# Reading an antibody interface on a DUF448 protein

The surface covered by this antibody was built mostly from loops of the target, a DUF448 domain-containing protein from Actinomycetota. One stretch presented a cluster of basic side chains. Another, near the C-terminus, ran through a short helix and several leucines to a pair of acidic residues.

Target sequence: MTEPVRTCVGCGRKAPQSELARFAAPDGTLVADRKRRLSGRGAYTCRSAACFERARARRAFARTLRRAVAVPAGLNALLDEG

Starting antibody Fv: VH: EVQLVESGGGLVQPGGSLRLSCAASGFTFSSYVMSWVRQAPGKGLEWVSVIKIRGTTYYADSVKGRFTISRHNSKNTLYLQMNSLRAEDTAVYYCARIDWDDAVWGQGTTVTVSS VL: DIVMTQSPSFLSASVGDRVTITCRASQGINTNVAWYQQKPGKAPKLLIYAVKYLDSGVPSRFSGSGSGTEFTLTISSLQPEDFATYYCQQLDNLARLTFGQGTKLEIK

Predicted starting complex, target first:
């Protein structure tokens, strides 16, 4: 096993990073970074809308990324409902 | 190499039906949301439908009730069943894997609805 | 549905010109905007995602900006290979895509 393990900031589950969705906020606006092309600190969630929305509601993105974060509408659109 | 290859286009009369297929390769098909986008001759791009990883679907209003998107994950294949076809459905139909930070398009398959 | 309206619909410019294409959304709730280039007979190609981030291999003369309801694509120094039709695109909460009607860019 050579892949980093990350924690979903919505539900706390730990998983290999390839199983999770990655987000970054290089200028303070959250963007999806599935290809992991954006440098700096990332926040990870399960690939589920529920985990994303829990992270949003708990302000977990700002806490994890250590900065103010705007969360655009529609970022959970490509995640599953559960 | 990531590839999407559409097939099943052709000439059909109004009121007819046609099924499009899209063969996917080079990526884990079951992990991606998939879309159909069409382009009428000389016109712009029009989104048609999307299917999510667990099978939830959404449709453009212009096709709702007539078109059905589906996927067969073990065959790496996306489908579009088109019923009650109309002249305005004439277009090149693209299979697309559209993410926030990436987009992969097939070459398209042509559907012509004409008497 | 959200309507994305591009202006201009047609643009004629010379090599070396700076060109700007504008896209307006009917609702000011989406910052998940992409820009595509499409050449005749070919599928669209992603240029910019999330308003301003360049896709891999896209020349730095392309840039994007905007917020709220207004978004722009800028080509800082037009090249002959930039002859194409350009589309903006957004995703809504239901993974619906909405494309602008396109801007055809012709090189003098």
């Amino acid at each position: 096993m050579t892949e980093p393990v990350r924690t979903c900031v919505g539900c706390g589950r730990k998983a290999p990073q390839s199983e999770l969705a990655r987000f970054a906020a290089p200028d303070g606006t959250l963007v999806a970074d599935r290809k992991r092309r954006l440098s700096g600190r990332g926040a990870y969630t399960c690939r589920s809308a529920a985990c994303f929305e829990r992270a949003r509601a708990r302000r977990a993105f700002a806490r994890t990324l250590r900065r103010a974060v705007a969360v655009p509408a529609g970022l959970n659109a490509l995640l599953d409902e559960g | 190499e990531v590839q999407l290859v559409e097939s099943g286009g052709g000439l059909v009369q109004p009121g007819g039906s046609l099924r499009l297929s899209c063969a996917a390769s080079g990526f884990t098909f079951s992990s991606y949301v998939m879309s159909w986008v069409r382009q009428a001759p000389g016109k712009g791009l029009e989104w048609v439908s999307v299917i999510k990883i667990r099978g939830t679907t959404y449709y453009a209003d212009s096709v709702k009730g007539r078109f059905t998107i589906s996927r067969h994950n073990s065959k790496n294949t996306l489908y579009l069943q088109m019923n009650s076809l109309r002249a305005e459905d004439t277009a090149v139909y693209y299979c697309a894997r559209i993410d926030w930070d990436d987009a992969v398009w097939g070459q398209g398959t042509t559907v012509t609805v004409s008497s | 549905d959200i309507v994305m309206t591009q202006s201009p619909s047609f643009l004629s410019a010379s090599v070396g010109d700076r060109v700007t294409i504008t896209c307006r959304a009917s609702q000011g709730i989406n910052t998940n905007v992409a820009w595509y280039q499409q050449k005749p007979g070919k599928a669209p190609k992603l240029l910019i995602y999330a308003v301003k981030y360049l896709d891999s291999g896209v020349p730095s003369r392309f840039s994007g900006s905007g917020s709220g309801t207004e978004f722009t694509l800028t080509i800082s120094s037009l090249q002959p290979e930039d002859f194409a039709t350009y589309y903006c695109q957004q995703l809504d909460n239901l993974a619906r895509l909405t494309f602008g009607q396109g801007t055809k860019l012709e090189i003098k």

All structures and binding effects here were predicted by computer, and none is an experimental finding. Antibody residues are marked HC (heavy chain) or LC (light chain) and numbered sequentially along each chain, rather than by an antibody scheme. Each mutant was made from the template, meaning the best design up to that point.

## 1. HC position 31

Swapping HC serine 31 to lysine, in CDR-H1, weakened the predicted association with the target relative to the starting template. The serine's backbone had hydrogen-bonded to target Arg34, whereas lysine only grazed target Arg34 and Arg47. A positive charge probably sat poorly beside these arginines, and new LC contacts elsewhere did not compensate. Serine stayed.

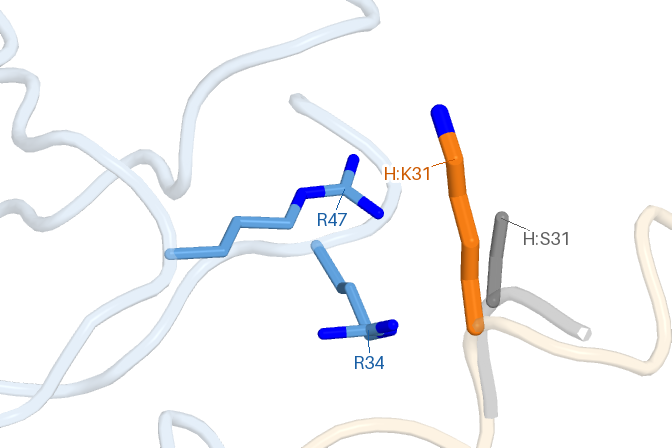
HC serine 31 to lysine near target Arg34 and Arg47, with the old side chain gray, the new one orange and the target's residues blue. Each close-up shows one of several predicted models, with close polar atoms joined by dashes; the discussion ignores those that don't recur across predictions.

## 2. HC positions 33 and 98, LC position 55

The mutant with HC valine 33 to lysine, HC isoleucine 98 to leucine and LC aspartate 55 to glutamate was a far weaker predicted binder than the template. No reliable complex emerged, so only the old contacts could be read. HC Val33 in CDR-H1 had rested on target Leu78, which HC Ile98 in CDR-H3 brushed, while LC Asp55 in CDR-L2 had formed a salt bridge with target Arg37. Placing a charge against a leucine was one plausible cost, though no swap was isolated. All were dropped.

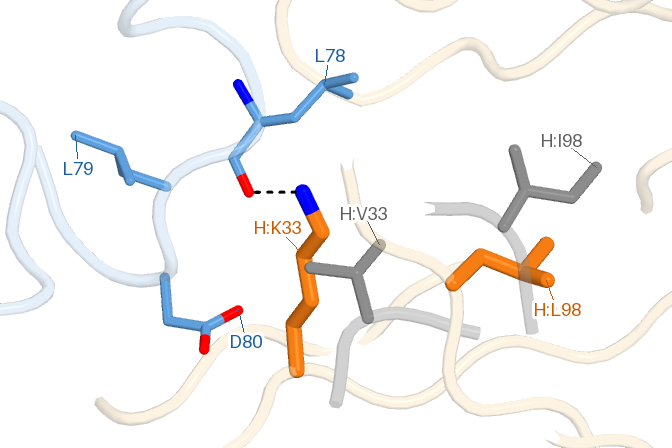
HC valine 33 to lysine and isoleucine 98 to leucine, with target Leu78, Leu79 and Asp80.

## 3. HC positions 31 and 100, LC position 49

The joint effect of HC serine 31 to glutamine, HC tryptophan 100 to isoleucine and LC tyrosine 49 to aspartate on predicted binding was severely detrimental. The mutant could not be placed with confidence. In the template, HC Trp100 of CDR-H3 lay against target Ala32, Leu75, Leu78 and Leu79, framework LC Tyr49 leaned on target Arg37, and HC Ser31 bonded to target Arg34. Isoleucine may have been too small for the hydrophobic patch, but the other swaps could also have contributed. The template stood.

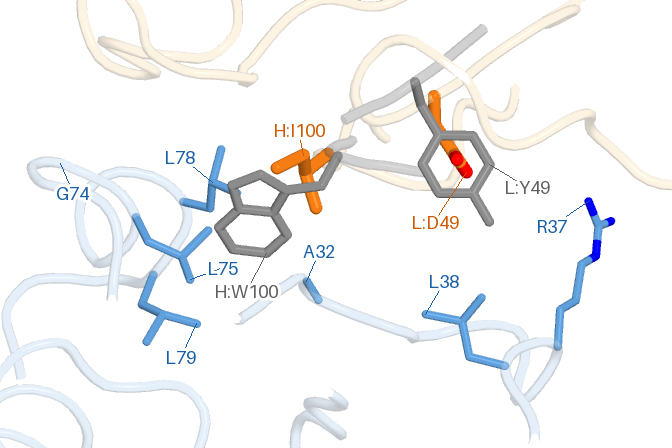
HC tryptophan 100 to isoleucine and LC tyrosine 49 to aspartate, with target Ala32, Arg37, Leu75 and Leu78.

## 4. HC position 54

With HC arginine 54 to asparagine, in CDR-H2, predicted binding suffered greatly. Arginine had lain against target Asp80 and hydrogen-bonded to it through its own backbone, while the mutant had no dependable binding position. This swap came alone, suggesting that a long, positive side chain mattered beside the target's acidic end. Arginine was retained.

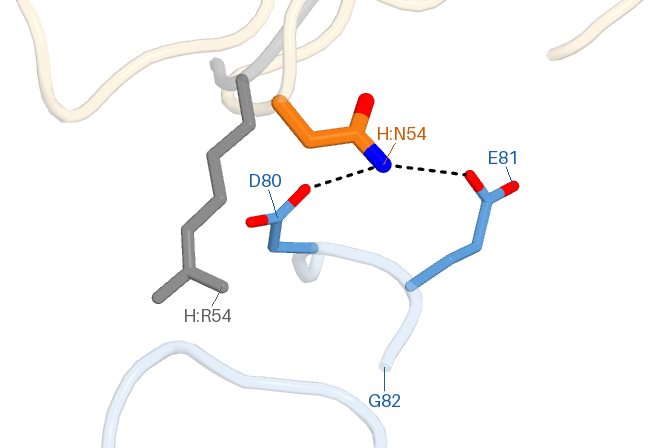
HC arginine 54 to asparagine, with target Asp80, Glu81 and Gly82.

## 5. HC position 53, LC positions 32 and 95

Once HC isoleucine 53 to arginine, LC asparagine 32 to isoleucine and LC alanine 95 to valine went in, the template was predicted to be outperformed as a binder. In CDR-H2, HC Arg53 replaced packing and a backbone hydrogen bond to target Asp80 with a salt bridge, although it also lay against the like-charged target Arg47. In CDR-L1, LC Ile32 settled on target Gly74 and Leu75, where asparagine had made no lasting contact. In CDR-L3, LC Val95 pressed on target Ala77, which alanine had only skimmed.

Charge pairing and added nonpolar contact could both have helped, despite the loss of the HC Arg54 backbone bond and of LC Ala50's contact with target Val31. This mutant became the template.

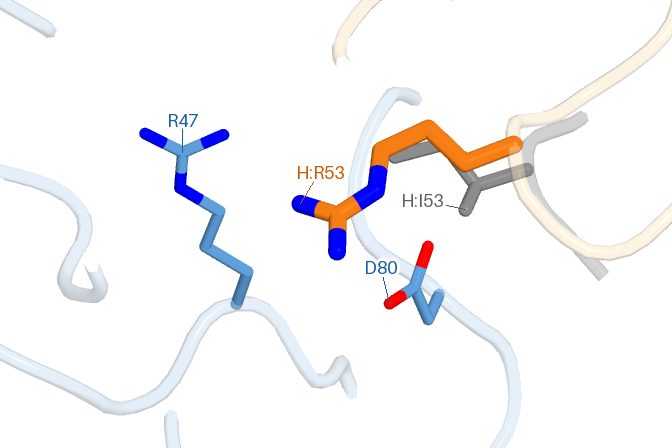
HC isoleucine 53 to arginine, with target Arg47 and Asp80.

## 6. LC position 95

Relative to that template, LC valine 95 to glycine strengthened the modelled association. Glycine gave up the packing on target Ala77 and scarcely reached it or target Leu78. Elsewhere, LC Asn30 gained a hydrogen bond to the backbone of target Ala73, LC Ala50 returned to target Val31, and HC Arg53 packed against target Asp80, while HC Lys52 and HC Tyr58 lost contacts.

Removing the side chain perhaps let the interface resettle, but these mixed changes gave no clear explanation. Glycine was carried forward.

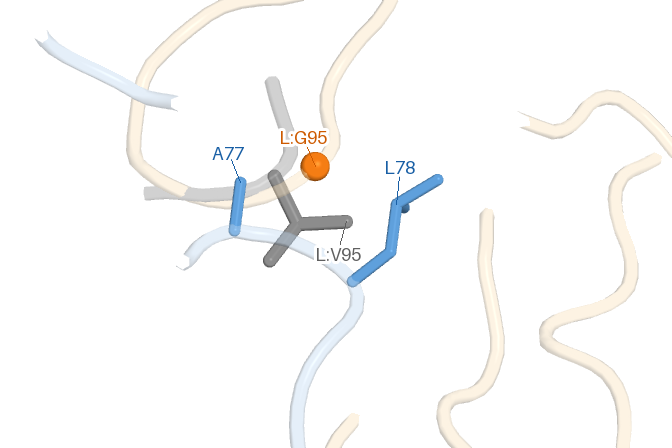
LC valine 95 to glycine, with target Ala77 and Leu78.

## 7. HC position 32

The antibody with HC tyrosine 32 to glutamine, in CDR-H1, was computed to be a much weaker binder than the template. The ring had lain against target Arg34, which glutamine hardly reached, and neighbouring HC Ser31 lost its backbone hydrogen bond to the same arginine. An aromatic face suits arginine's flat, charged end, and here it probably also steadied the adjacent bond. Tyrosine stayed.

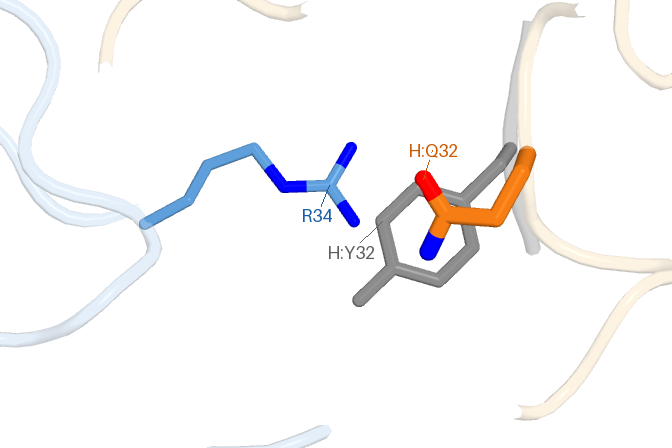
HC tyrosine 32 to glutamine, with target Arg34.

## 8. HC positions 58 and 100, LC position 56

The combined effect of HC tyrosine 58 to lysine, HC tryptophan 100 to tyrosine and LC serine 56 to arginine on predicted binding was favorable. HC Tyr100 kept the packing on target Ala32, Leu75 and Leu78, though not Leu79. Where tryptophan had hydrogen-bonded to the target backbone at Leu75, tyrosine found backbone partners at Gly74, Leu75, Ala77 and Leu78, not necessarily all at once. A ring tipped with a hydroxyl suits a greasy site bordered by exposed backbone.

HC Lys58 in CDR-H2 lost a faint contact with target Glu81, and LC Arg56 in CDR-L2 lost serine's hydrogen bond to target Arg37. The contacts could not establish each swap's share of the gain, and all three entered the template.

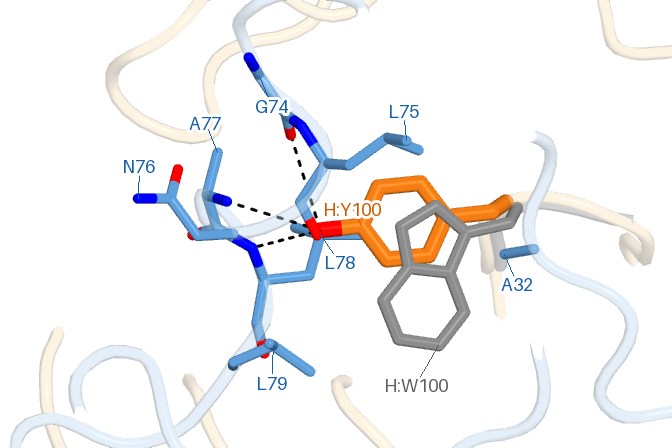
HC tryptophan 100 to tyrosine, with target Ala32 and Gly74 through Leu79.

## 9. HC positions 52 and 102, LC position 91

With HC lysine 52 to glutamate, HC aspartate 102 to serine and LC leucine 91 to phenylalanine, modelled binding suffered badly. No trustworthy arrangement was found. HC Lys52 in CDR-H2 had paired with target Glu81 and bonded to the target backbone at Ala77 and Leu79, so glutamate probably brought repulsion. Serine also removed the charge that had paired CDR-H3 with target Lys35, and phenylalanine added bulk where CDR-L3 had met target Leu78. None was kept.

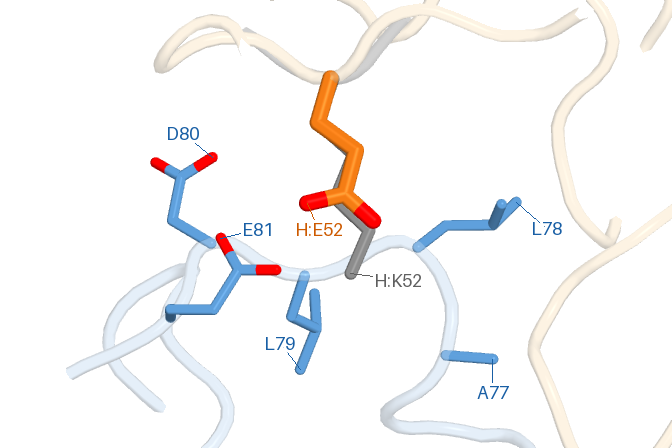
HC lysine 52 to glutamate, laid onto the template's pose, with target Ala77 through Glu81.

## 10. HC position 102, LC positions 55 and 56

After HC aspartate 102 to lysine, LC aspartate 55 to glycine and LC arginine 56 to tryptophan, the template was expected to remain by far the better binder. The mutant's position on the target was uncertain. HC Asp102 and LC Asp55 had formed salt bridges with target Lys35 and Arg37 respectively, while LC Arg56 had only brushed the latter. Reversing one charge and deleting another likely spoiled the match to this basic loop. The swaps were discarded.

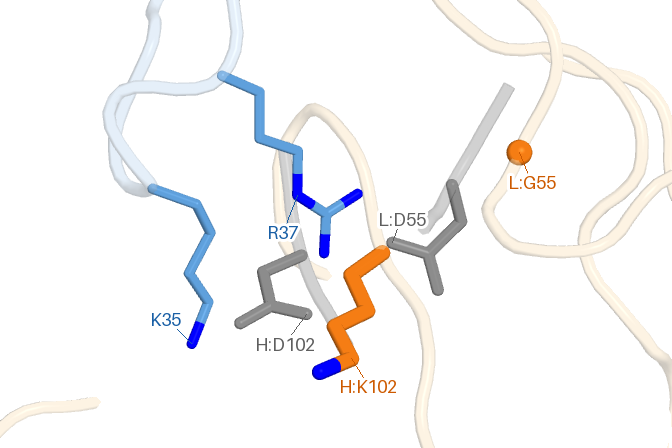
HC aspartate 102 to lysine and LC aspartate 55 to glycine, with target Lys35 and Arg37.

## 11. HC positions 33 and 101, LC position 93

Compared with the template, HC valine 33 to isoleucine, HC aspartate 101 to leucine and LC asparagine 93 to alanine greatly weakened the predicted association. No convincing complex resulted. HC Asp101 in CDR-H3 had hydrogen-bonded to the backbone of target Arg34 and Lys35, and LC Asn93 in CDR-L3 to that of target Gly74. Nonpolar side chains cannot make such bonds, which may explain the decline, though isoleucine could also have crowded target Leu78. The template was unchanged.

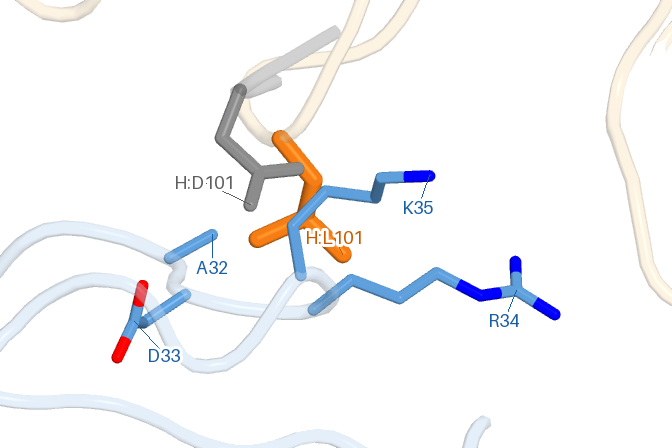
HC aspartate 101 to leucine, laid onto the template's pose, with target Ala32 through Lys35.

## 12. HC positions 53 and 99, LC position 55

The mutant carrying HC arginine 53 to glutamate, HC aspartate 99 to methionine and LC aspartate 55 to tryptophan was a far poorer predicted binder than the template. Its contacts could not be reliably modelled. The replaced residues had formed salt bridges with target Asp80, Arg34 and Arg37 respectively. Losing charge pairing in CDR-H2, CDR-H3 and CDR-L2 together was the likely cause, and the mutant was set aside.

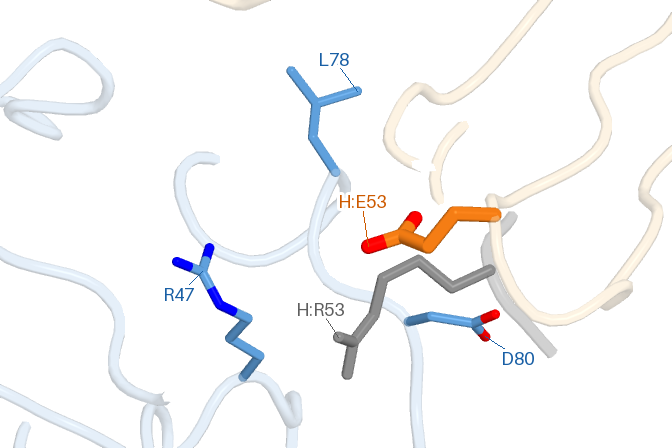
HC arginine 53 to glutamate, with target Arg47, Leu78 and Asp80.

## 13. HC position 31, LC positions 30 and 91

The effect of HC serine 31 to phenylalanine, LC asparagine 30 to aspartate and LC leucine 91 to glutamate on computed binding was strongly detrimental. The binding geometry was left unresolved. HC Ser31 had hydrogen-bonded to target Arg34, LC Asn30 in CDR-L1 to the backbone of target Ala73, and LC Leu91 had rested on target Leu78. Crowding, a lost hydrogen-bond donor and a charge against leucine were all possible costs. Nothing was carried forward.

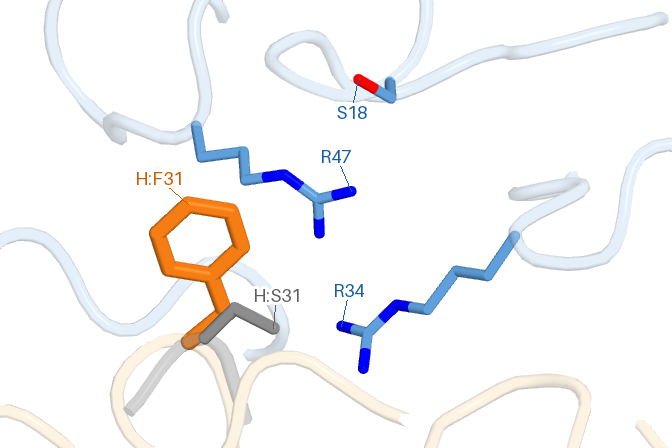
HC serine 31 to phenylalanine, with target Ser18, Arg34 and Arg47.

## 14. HC positions 100 and 101, LC position 32

With HC tyrosine 100 to methionine, HC aspartate 101 to phenylalanine and LC isoleucine 32 to leucine, predicted binding fell sharply. The antibody had no well-defined placement. The two CDR-H3 residues had hydrogen-bonded to the backbone of both target stretches, and their nonpolar replacements probably could not. Leucine also changed the shape of the LC side chain that had fitted target Gly74 and Leu75. The template stood.

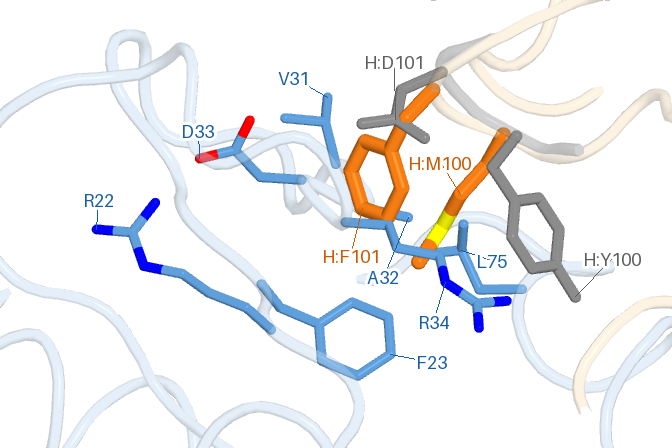
HC tyrosine 100 to methionine and aspartate 101 to phenylalanine, laid onto the template's pose, with target Ala32, Asp33, Arg34 and Leu75.

## 15. HC positions 32, 56 and 102

When HC tyrosine 32 to lysine, HC threonine 56 to lysine and HC aspartate 102 to phenylalanine went in, the template remained much the better predicted binder. HC Lys32 and HC Phe102 lost hold of target Arg34 and Lys35 respectively. HC Lys56 in CDR-H2 still touched target Glu81, but lost threonine's hydrogen bond and made no salt bridge.

Target Arg34 also lost its bonds to HC Ser31 and switched its salt bridge from HC Asp99 to HC Asp101. Disruption around the basic loop plausibly accounted for much of the loss, and the swaps were dropped.

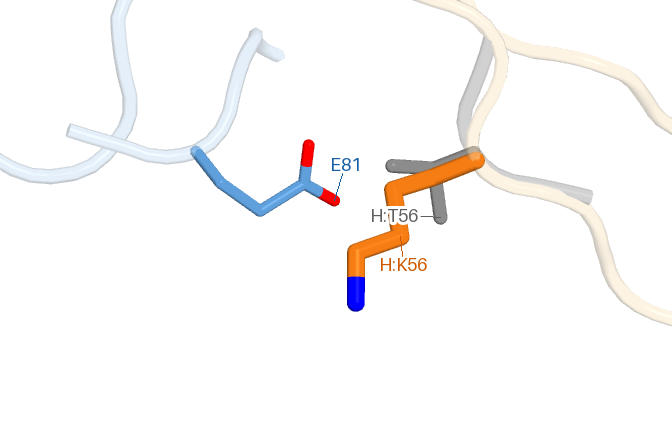
HC threonine 56 to lysine, with target Glu81.

## 16. HC positions 53 and 100, LC position 31

Relative to the template, HC arginine 53 to leucine, HC tyrosine 100 to tryptophan and LC threonine 31 to leucine severely weakened the modelled association. HC Leu53 touched target Asp80 and made a backbone hydrogen bond to it, but the salt bridge was gone. HC Trp100 shifted its packing from target Leu75 to Leu79 and kept only the backbone bond to Leu75. LC Leu31 in CDR-L1 lost threonine's glancing contacts with target Thr29 and Pro72. Nonpolar contact apparently could not replace the polar interactions, and none of the swaps was kept.

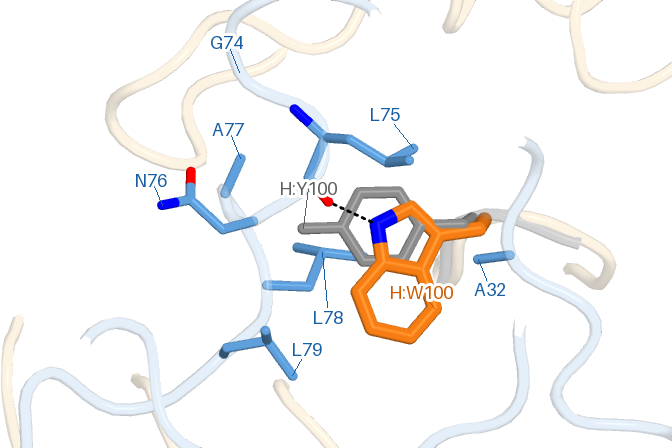
HC tyrosine 100 to tryptophan, with target Ala32 and Gly74 through Leu79.

## 17. HC position 100, LC positions 49 and 53

The antibody with HC tyrosine 100 to methionine, LC tyrosine 49 to tryptophan and LC tyrosine 53 to phenylalanine was predicted to bind far more weakly than the template. HC Met100 lay against target Val31, Ala32 and Leu75, but lost target Leu78 and all of tyrosine's hydrogen bonds to the backbone. LC Trp49 made fuller contact with target Arg37 and Leu38, and LC Phe53 in CDR-L2 stayed on target Pro26 and Leu38.

CDR-L1 also lost contacts with target Ala73 and Gly74. This suggested a looser hold around the short helix, though no swap was isolated, and the template was retained.

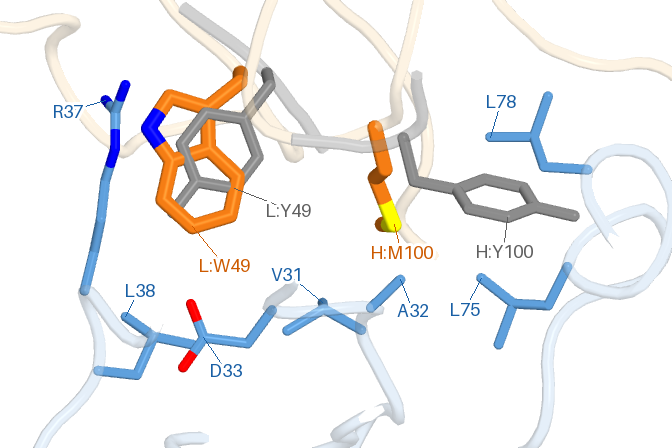
HC tyrosine 100 to methionine and LC tyrosine 49 to tryptophan, with target Val31, Ala32, Arg37, Leu38, Leu75 and Leu78.

## The resulting design and what the target wanted

The best design was mutant 8, which had a confidently modelled interface and was predicted to bind far better than the start. It differed from the start by HC isoleucine 53 to arginine, tyrosine 58 to lysine and tryptophan 100 to tyrosine, and by LC asparagine 32 to isoleucine, serine 56 to arginine and alanine 95 to glycine.

Final antibody Fv: VH: EVQLVESGGGLVQPGGSLRLSCAASGFTFSSYVMSWVRQAPGKGLEWVSVIKRRGTTKYADSVKGRFTISRHNSKNTLYLQMNSLRAEDTAVYYCARIDYDDAVWGQGTTVTVSS VL: DIVMTQSPSFLSASVGDRVTITCRASQGINTIVAWYQQKPGKAPKLLIYAVKYLDRGVPSRFSGSGSGTEFTLTISSLQPEDFATYYCQQLDNLGRLTFGQGTKLEIK

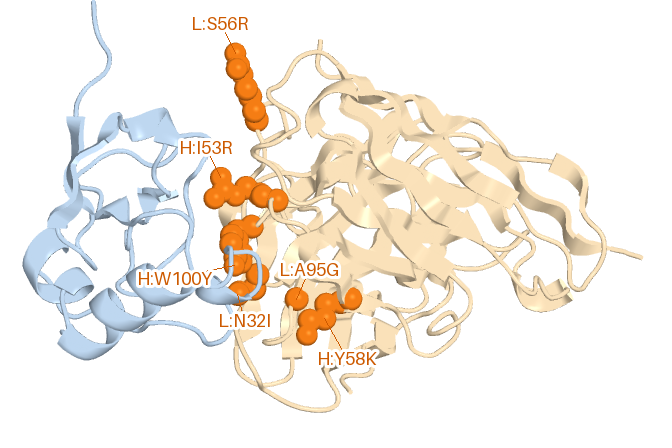
The whole final complex, with the target pale blue, the antibody pale orange and the side chains that differ from the start as orange spheres.

At the centre, the predictions favored tyrosine at HC 100, combining packing on target Ala32, Leu75 and Leu78 with hydrogen bonds to the target backbone. Nonpolar HC Val33, LC Ile32 and LC Leu91 covered the same leucines, LC Asn30 and LC Asn93 bonded to nearby backbone, and glycine did better than valine at LC 95.

On either side, they favored complementary charge. HC Asp99, HC Asp102 and LC Asp55 met target Arg34, Lys35 and Arg37, supported by small, polar HC Ser31, aromatic HC Tyr32 and the hydrogen bonds of HC Asp101. HC Lys52, HC Arg53 and HC Arg54 met target Asp80 and Glu81.

Single swaps supported the preferences at HC 31, HC 32, HC 54 and LC 95, while the rest were inferred from combined swaps and contacts. On that evidence, the predictions favored avoiding charge against target Leu78, reversed or deleted salt bridges, loss of the ring beside target Arg34, and purely nonpolar replacements for side chains that hydrogen-bonded to the target's backbone.